Redesigning a minibinder against ribosomal-protein-serine acetyltransferase

The target was ribosomal-protein-serine acetyltransferase from Streptococcaceae, with this sequence: MSTFTQFKIGNDIVTLDFPEISHVKSLYETINTDYLSLRRWLPWVDEIHSIEDESKFIEMARKDIALNKTIVTTILINGKAVGIIDLHNISRKNMRAEIGYWISKDVQGHGIMTESVKRFIEVVFKELNLHKLTIIAESDNNKSRAVAERLNFEHEATLKEHLIYNDEFKDLIIYSKFFNR

The starting design was a helical minibinder of 94 residues: GIFEQIFDWRTAAIDRVEDPDTKLDFLVALVQTQQESGVSDALEQRAIEALADFAGLTDEEAVELVDSYTDEQLEAINEVFADATVEVMEEADQ

Here is the predicted structure of the unmutated complex.
């Protein structure tokens, strides 16, 4: 179908596509395999107990795309779905949105997520009339923060003691990137 | 582009509708979405022209019609419209 963007890293072809039901099986297998590492940062992971649950998530993502509420893409490596990049909390009026992402642990460490987020941002700025994009990460989420930092996002703010995890207050970091800056 | 692809899925869903009242409602919602997004003047104009042609209105009258819908009406319409649009997306996947 319509491809959001596509590029090569080494011998791998990486594609960002709109989500399809055919992506569900590999996404669920990834979530199930990486459950403990993903749930630490992504609370919704605790709601995915079966292929059927992931199918419902993908169906809702497609409906939200049809409603113009969100943009969700599936990361495909050589045709297999291994993660997601999305645009959420979109304010059309204020021309800003937030980026979320996750990818299979098995494909980390090869620059795929960083390049995928870079290409996603290029499409979003070019096509969706937005001025400001943010990545929000807990201060302890070193992998997510590293993506933002490698892409030269501004460290705009630290929200001190903004959430609780295991009875400890944790900081949130807001990273921002601006159109044509 | 992305916004154009979503627009194409939505217009394909509209083209399948046989009930004229439902088709009118979907065309109204299509225009409202383009106006709210501000992404493409061209897609907004195409939506307005489609509504105007279907309803036998001028472009200005079509915009006034869209403005007459309440947020509650549009929300209800968009639920049904999104389901129809997802059906188009699912068939395109096959």
């Amino acid at each position: 179908m319509s491809t959001f963007t596509q590029f090569k890293i080494g011998n791998d072809i990486v594609t960002l596509d709109f989500p399809e039901i055919s992506h569900v099986k590999s996404l669920y297998e990834t979530i199930n395999t990486d459950y403990l590492s993903l749930r630490r940062w992504l609370p919704w992971v605790d709601e995915i107990h079966s292929i059927e649950d992931e199918s419902k998530f993908i169906e809702m993502a497609r409906k939200d795309i049809a409603l113009n509420k969100t943009i969700v893409t599936t990361i495909l490596i050589n045709g297999k779905a291994v993660g997601i990049i999305d645009l959420h909390n979109i304010s059309r009026k204020n021309m800003r949105a937030e980026i979320g992402y996750w990818i299979s642990k098995d494909v980390q460490g090869h620059g795929i997520m960083t390049e995928s987020v870079k290409r996603f941002i290029e499409v979003v700025f070019k096509e969706l009339n937005l001025h400001k994009l943010t990545i929000i990460a807990e201060s302890d989420n070193n992998k997510s923060r590293a993506v933002a930092e490698r892409l030269n996002f501004e460290h705009e703010a630290t929200l001190k003691e903004h959430l609780i995890y295991n009875d400890e207050f944790k900081d949130l970091i807001i990273y921002s990137k601006f159109f044509n800056r | 582009g992305i916004f154009e692809q979503i627009f194409d899925w939505r217009t394909a869903a509209i083209d399948r509708v046989e009930d004229p009242d439902t088709k009118l409602d979907f065309l109204v919602a299509l225009v409202q979405t383009q106006q709210e997004s501000g992404v493409s003047d061209a897609l907004e104009q195409r939506a307005i022209e489609a509504l105007a042609d279907f309803a036998g209105l001028t472009d200005e009258e079509a915009v006034e019609l869209v403005d007459s819908y309440t947020d509650e009406q549009l929300e209800a319409i968009n639920e049904v419209f999104a389901d129809a649009t997802v059906e188009v997306m699912e068939e395109a996947d096959q």

The site combined the target's N-terminal region, including F4 and F18, with a largely helical stretch from R62 to N68 and a patch around E127 and L128. Binder helix 1 laid I2, Q5 and W9 against target F18, and I6 against target I65. Binder helix 5 ran along target R62, K63, A66 and L67, pairing acidic side chains with the two basic ones. Helix 2 and the following loop reached target N68 and L128.

All structures and outcomes were computed rather than measured, with each change in binding reflecting how a structure prediction model rated the interface. Every round started from the best design so far.

Round 1. F3V/V39K/A82L/M89I was predicted to diminish binding greatly. Binder V39 had rested against target L128, A82 against target K63 and L67, and M89 against target R62. The variant could not be placed reliably on the target, so its contacts offered no explanation.

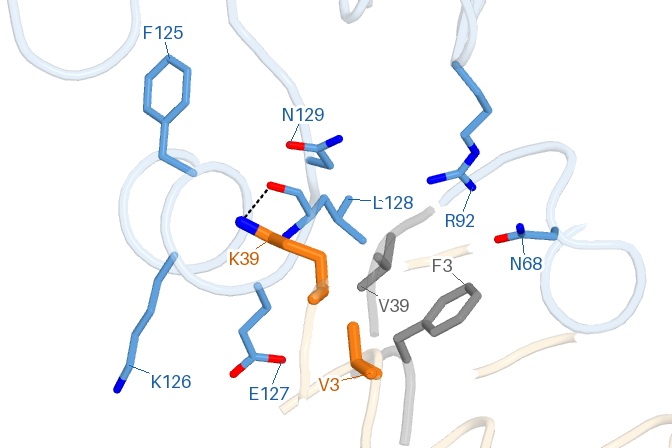
V39K and F3V near target N68, E127 and L128, with old side chains gray, new ones orange and target residues blue. In every panel, a dashed line is a polar contact in that particular model; the description keeps to bonds found in a majority of the models.

Round 2. Q5R left predicted affinity essentially unchanged and was not kept. Like glutamine, arginine contacted target S2 and F18, and it added a salt bridge to target D17. Elsewhere, the bridge from binder E79 to target K63 disappeared, perhaps offsetting that gain.

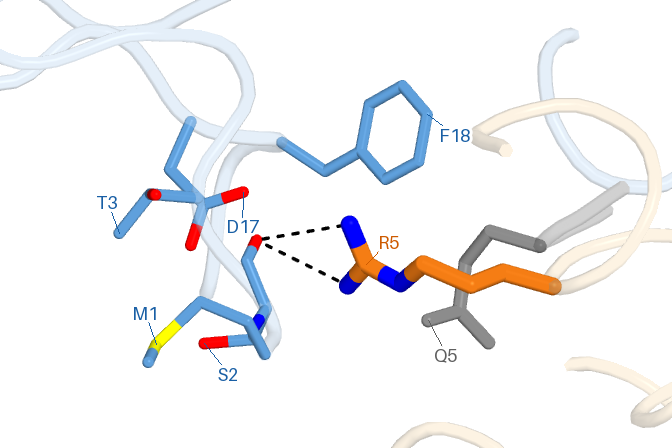
Q5R beside target S2, D17 and F18.

Round 3. I6M/A82Y/M89T/A92G ranked far worse. Binder I6 had met target I65, and the small A82 had fitted against target K63 and L67. Tyrosine may have been too bulky there, but with four substitutions and no dependable model of the complex, the cause remained open.

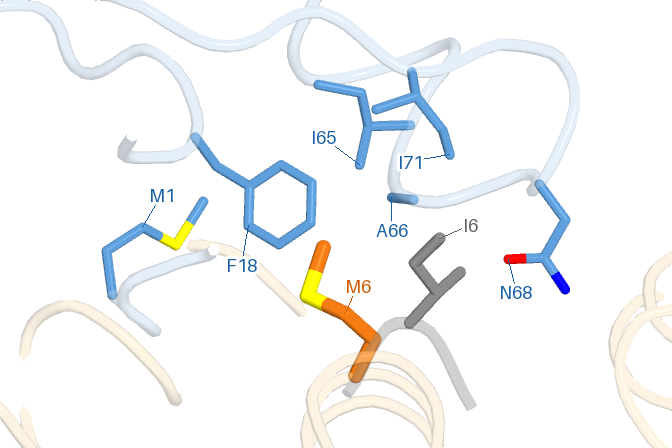
I6M near target F18, I65 and A66.

Round 4. E36V/V39H/T85F/E90I was computed to be unfavorable. The new side chains kept the old partners, with binder H39 on target L128 and binder F85 on target A66. Binder T33 lost target N68 while binder F3 gained target E127, shifts that did not single out any substitution.

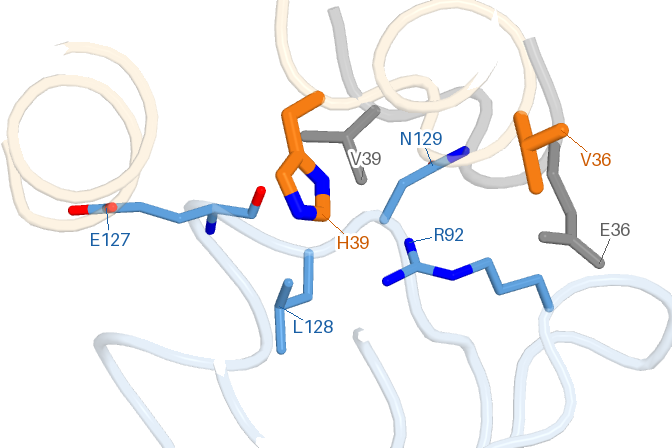
V39H and E36V near target R92, E127 and L128.

Round 5. S37T ranked about the same and was set aside. Threonine's extra methyl group turned a glancing contact with target R92 into closer packing, apparently too little to matter alone.

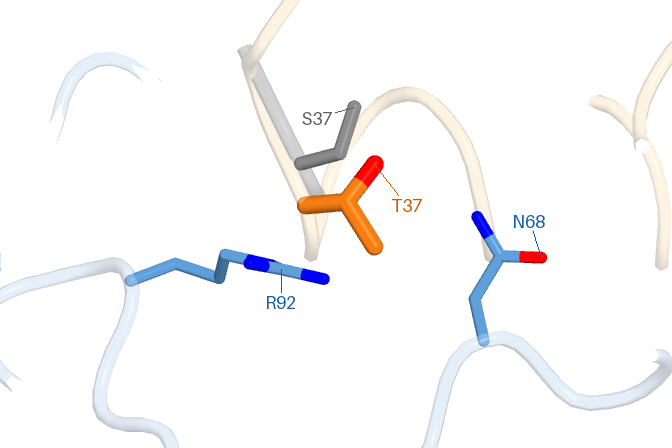
S37T beside target N68 and R92.

Round 6. Q5L/L74F/D83E/A92Y was computed to be neutral and was not adopted. Leucine gave up the hydrogen bond from binder Q5 to target S2, while binder Y92 settled against target M1 and S2. Binder E83 preserved the salt bridge to target K63. Gains and losses may have cancelled.

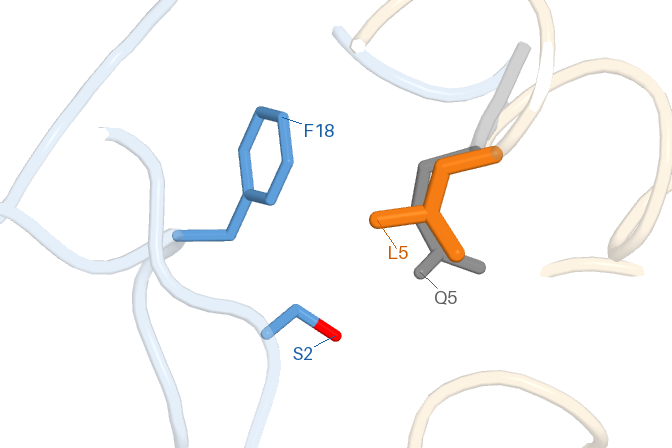
Q5L beside target S2 and F18.

Round 7. G1S made no appreciable difference to predicted binding and was dropped. With or without a side chain, the binder's first residue only grazed target E127.

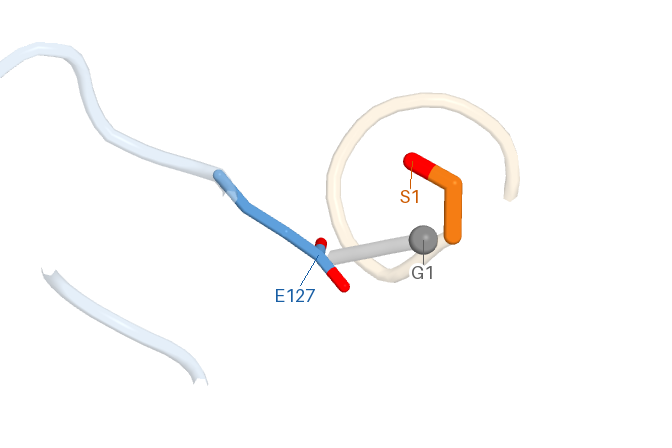
G1S near target E127.

Round 8. With G1R/E36Y/T85L/D93Y, predicted affinity decreased sharply. Binder D93 had sat close to the like charge of target E20, but had also formed a salt bridge with target R62, which tyrosine could not replace. No reliable arrangement of the complex emerged to show whether that loss was responsible.

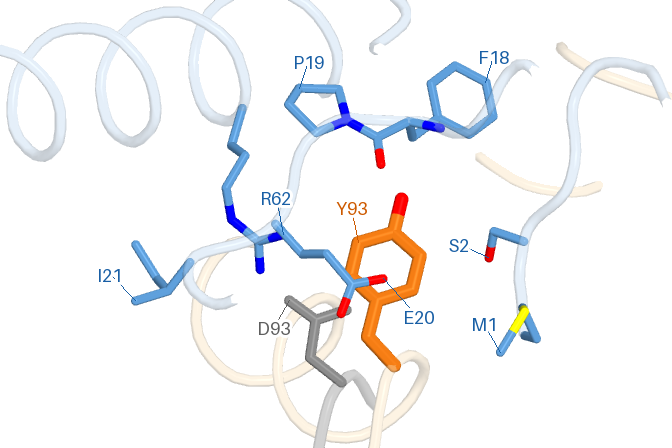
D93Y near target E20, I21 and R62.

Round 9. Q5R/Q34Y/S37T/E90D was predicted to bind far more tightly and became the best design so far. Binder R5 bridged to target D17, and binder T37 leaned on target R92. Binder Y34 made a hydrogen bond to target N68 where glutamine had lacked a steady partner. Binder D90, though shorter than glutamate, formed a new salt bridge with target R62. Because Q5R and S37T had each been neutral alone, the gain probably involved Q34Y, E90D or cooperation among the substitutions.

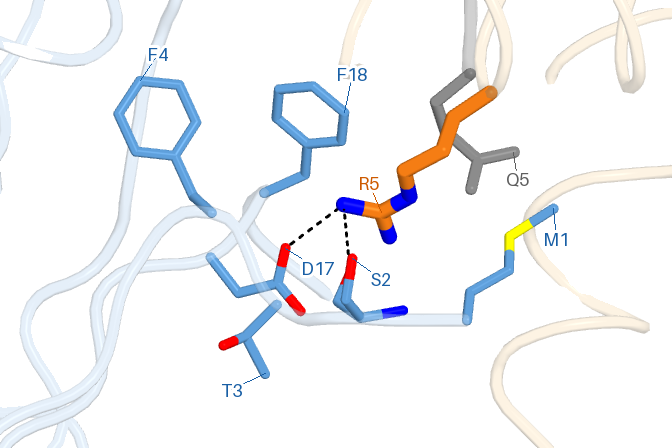
Q5R among target M1, S2, D17 and F18.

Round 10. W9I was computed to be strongly unfavorable. Tryptophan had lain against target F18, whereas isoleucine met target M1 instead, and binder I6 also lost its contacts with target F18 and A66. The broad aromatic ring probably helped seat helix 1 on this hydrophobic surface.

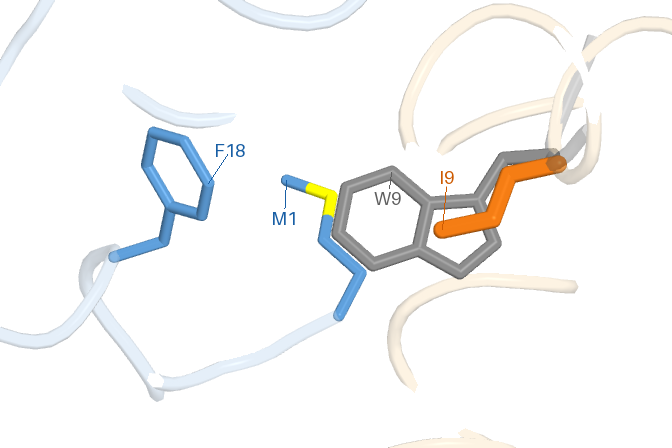
W9I beside target M1 and F18.

Round 11. R10Q was predicted to boost binding and was carried forward. In the round 9 design, the arginine only brushed target A66, L67 and N68. Glutamine formed hydrogen bonds to target N68 and the backbone of target A66, suggesting that a shorter, neutral amide suited this spot. Nearby, binder T33 gained packing against target L67, as did binder Y34 against target N68.

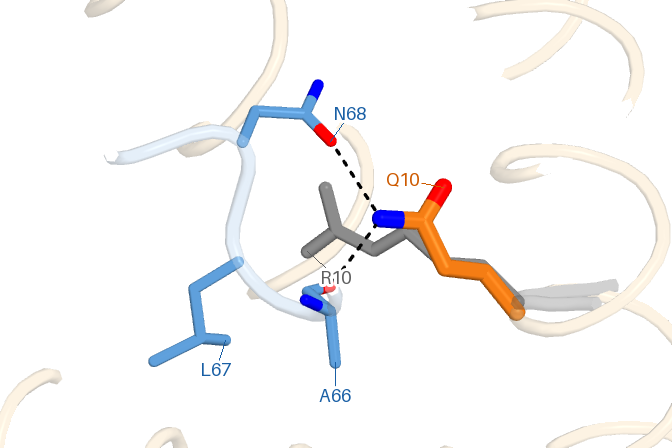
R10Q beside target A66, L67 and N68.

Round 12. E4H/R5Q/D8P/Y34E was predicted to bind much more weakly. Reverting binder R5 removed the bridge to target D17, and both binder positions 10 and 34 lost their hydrogen bonds to target N68. Binder P8 had no steady target contact, but proline may have distorted helix 1. These effects could not be separated.

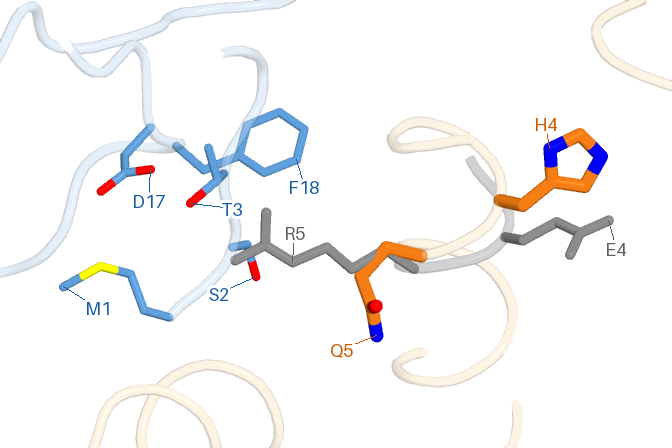
R5Q and E4H near target S2, D17 and F18.

Round 13. G38Q ranked level with the best design so far, so glycine stayed. The backbone hydrogen bond from this binder loop position to target R92 was lost, which suggested that it was dispensable.

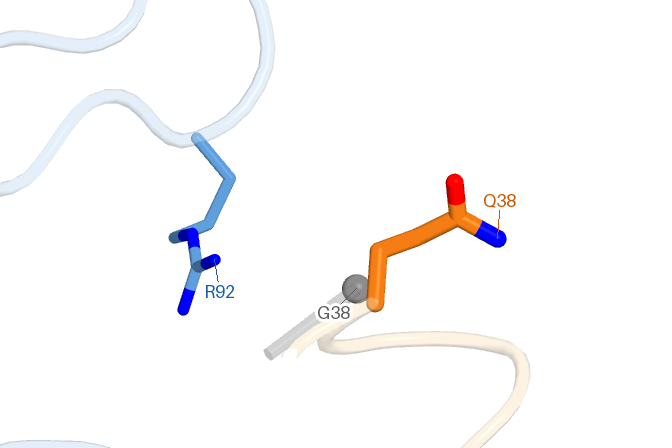
G38Q beside target R92.

Round 14. After Y34F, predicted affinity held steady, and tyrosine was retained. Phenylalanine lacked the hydroxyl that bonded to target N68 but still lay against that residue. Any contribution from this position therefore seemed to come mainly from the ring.

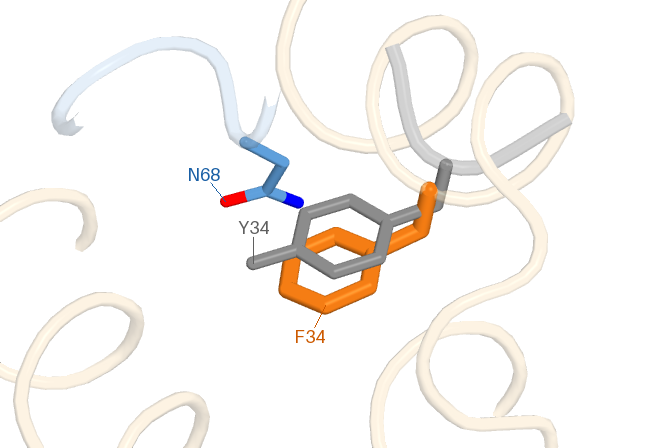
Y34F beside target N68.

Round 15. I6F ranked worse. Phenylalanine touched target F18 and I65, as isoleucine had, but neighboring binder R5 lost both its packing against target F18 and its bridge to target D17. The larger side chain probably disturbed the local fit.

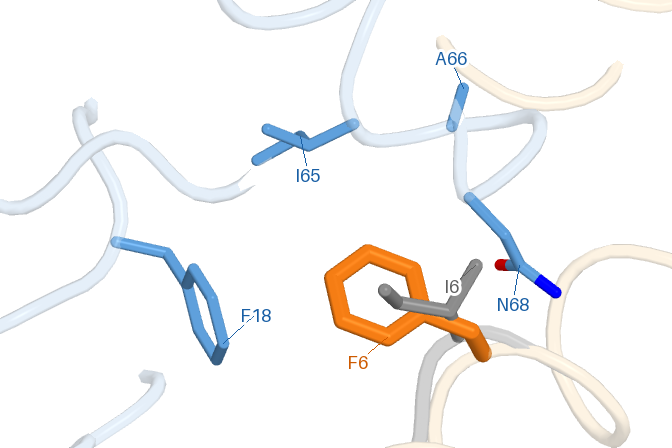
I6F near target F18, I65 and A66.

Round 16. F3K/R5Q/V39P/D90E was predicted to diminish binding. Binder F3 had covered target N68, I71 and L128, of which lysine kept only L128. The salt bridges from binder R5 to target D17 and from binder D90 to target R62 also vanished. Any of these losses could have contributed.

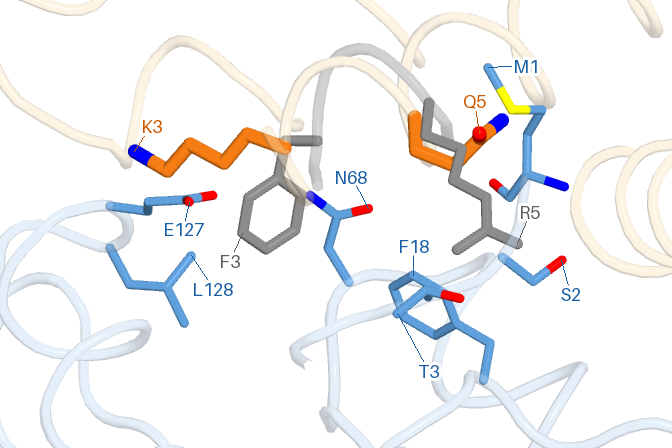
R5Q and F3K near target M1, F18, N68 and L128.

Round 17. V39T/T85Y/V86Y/D90F brought a large decrease in predicted affinity. Binder Y86 and F90 reached target I21, and binder T39 bonded to target N68. However, binder position 90 lost its bridge to target R62, and binder R5 lost target D17 and F18. The added bulk on helix 5 may have shifted the binder at the expense of established contacts.

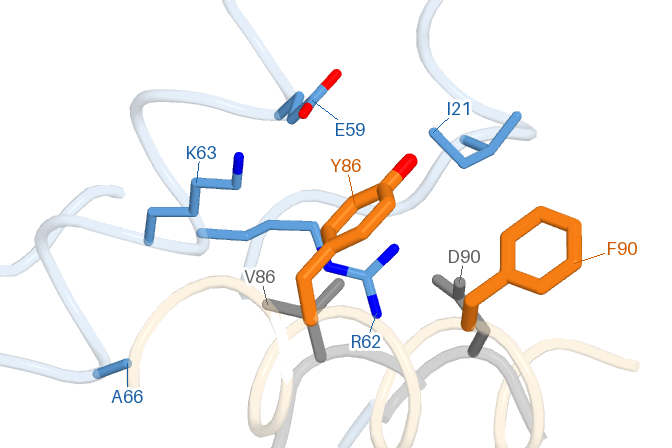
V86Y and D90F near target I21, E59, R62 and K63.

The best design overall came from round 11 and carried Q5R/R10Q/Q34Y/S37T/E90D. It ranked far better than the start, with a confidently predicted interface.

Its sequence was: GIFERIFDWQTAAIDRVEDPDTKLDFLVALVQTYQETGVSDALEQRAIEALADFAGLTDEEAVELVDSYTDEQLEAINEVFADATVEVMDEADQ

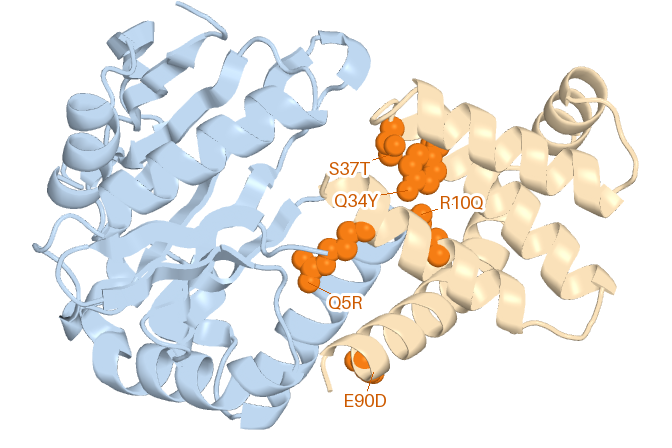
The final complex, with the target pale blue, the binder pale orange and side chains that differ from the start as orange spheres.

Against this target, the predictions favored a closely fitted hydrophobic face on binder helix 1: I2 on target F4 and I71, F3 on target I71 and L128, I6 on target F18 and I65, and W9 on target F18. Single substitutions supported tryptophan over isoleucine at position 9, and isoleucine over phenylalanine at position 6. Around target N68, the predictions favored glutamine at binder position 10 and accepted either tyrosine or phenylalanine at 34.

The preferred design also matched charges, pairing binder R5 with target D17, binder D83 with target K63, and binder D90 and D93 with target R62, although no salt bridge was shown to help alone. Compact binder residues A82, T85 and V86, together with M89, lined the target helix. Variants that enlarged those compact residues, removed the acid at binder position 90 or 93, or put proline into helix 1 all ranked worse. Since those substitutions always came with others, the predictions argued only tentatively for avoiding them.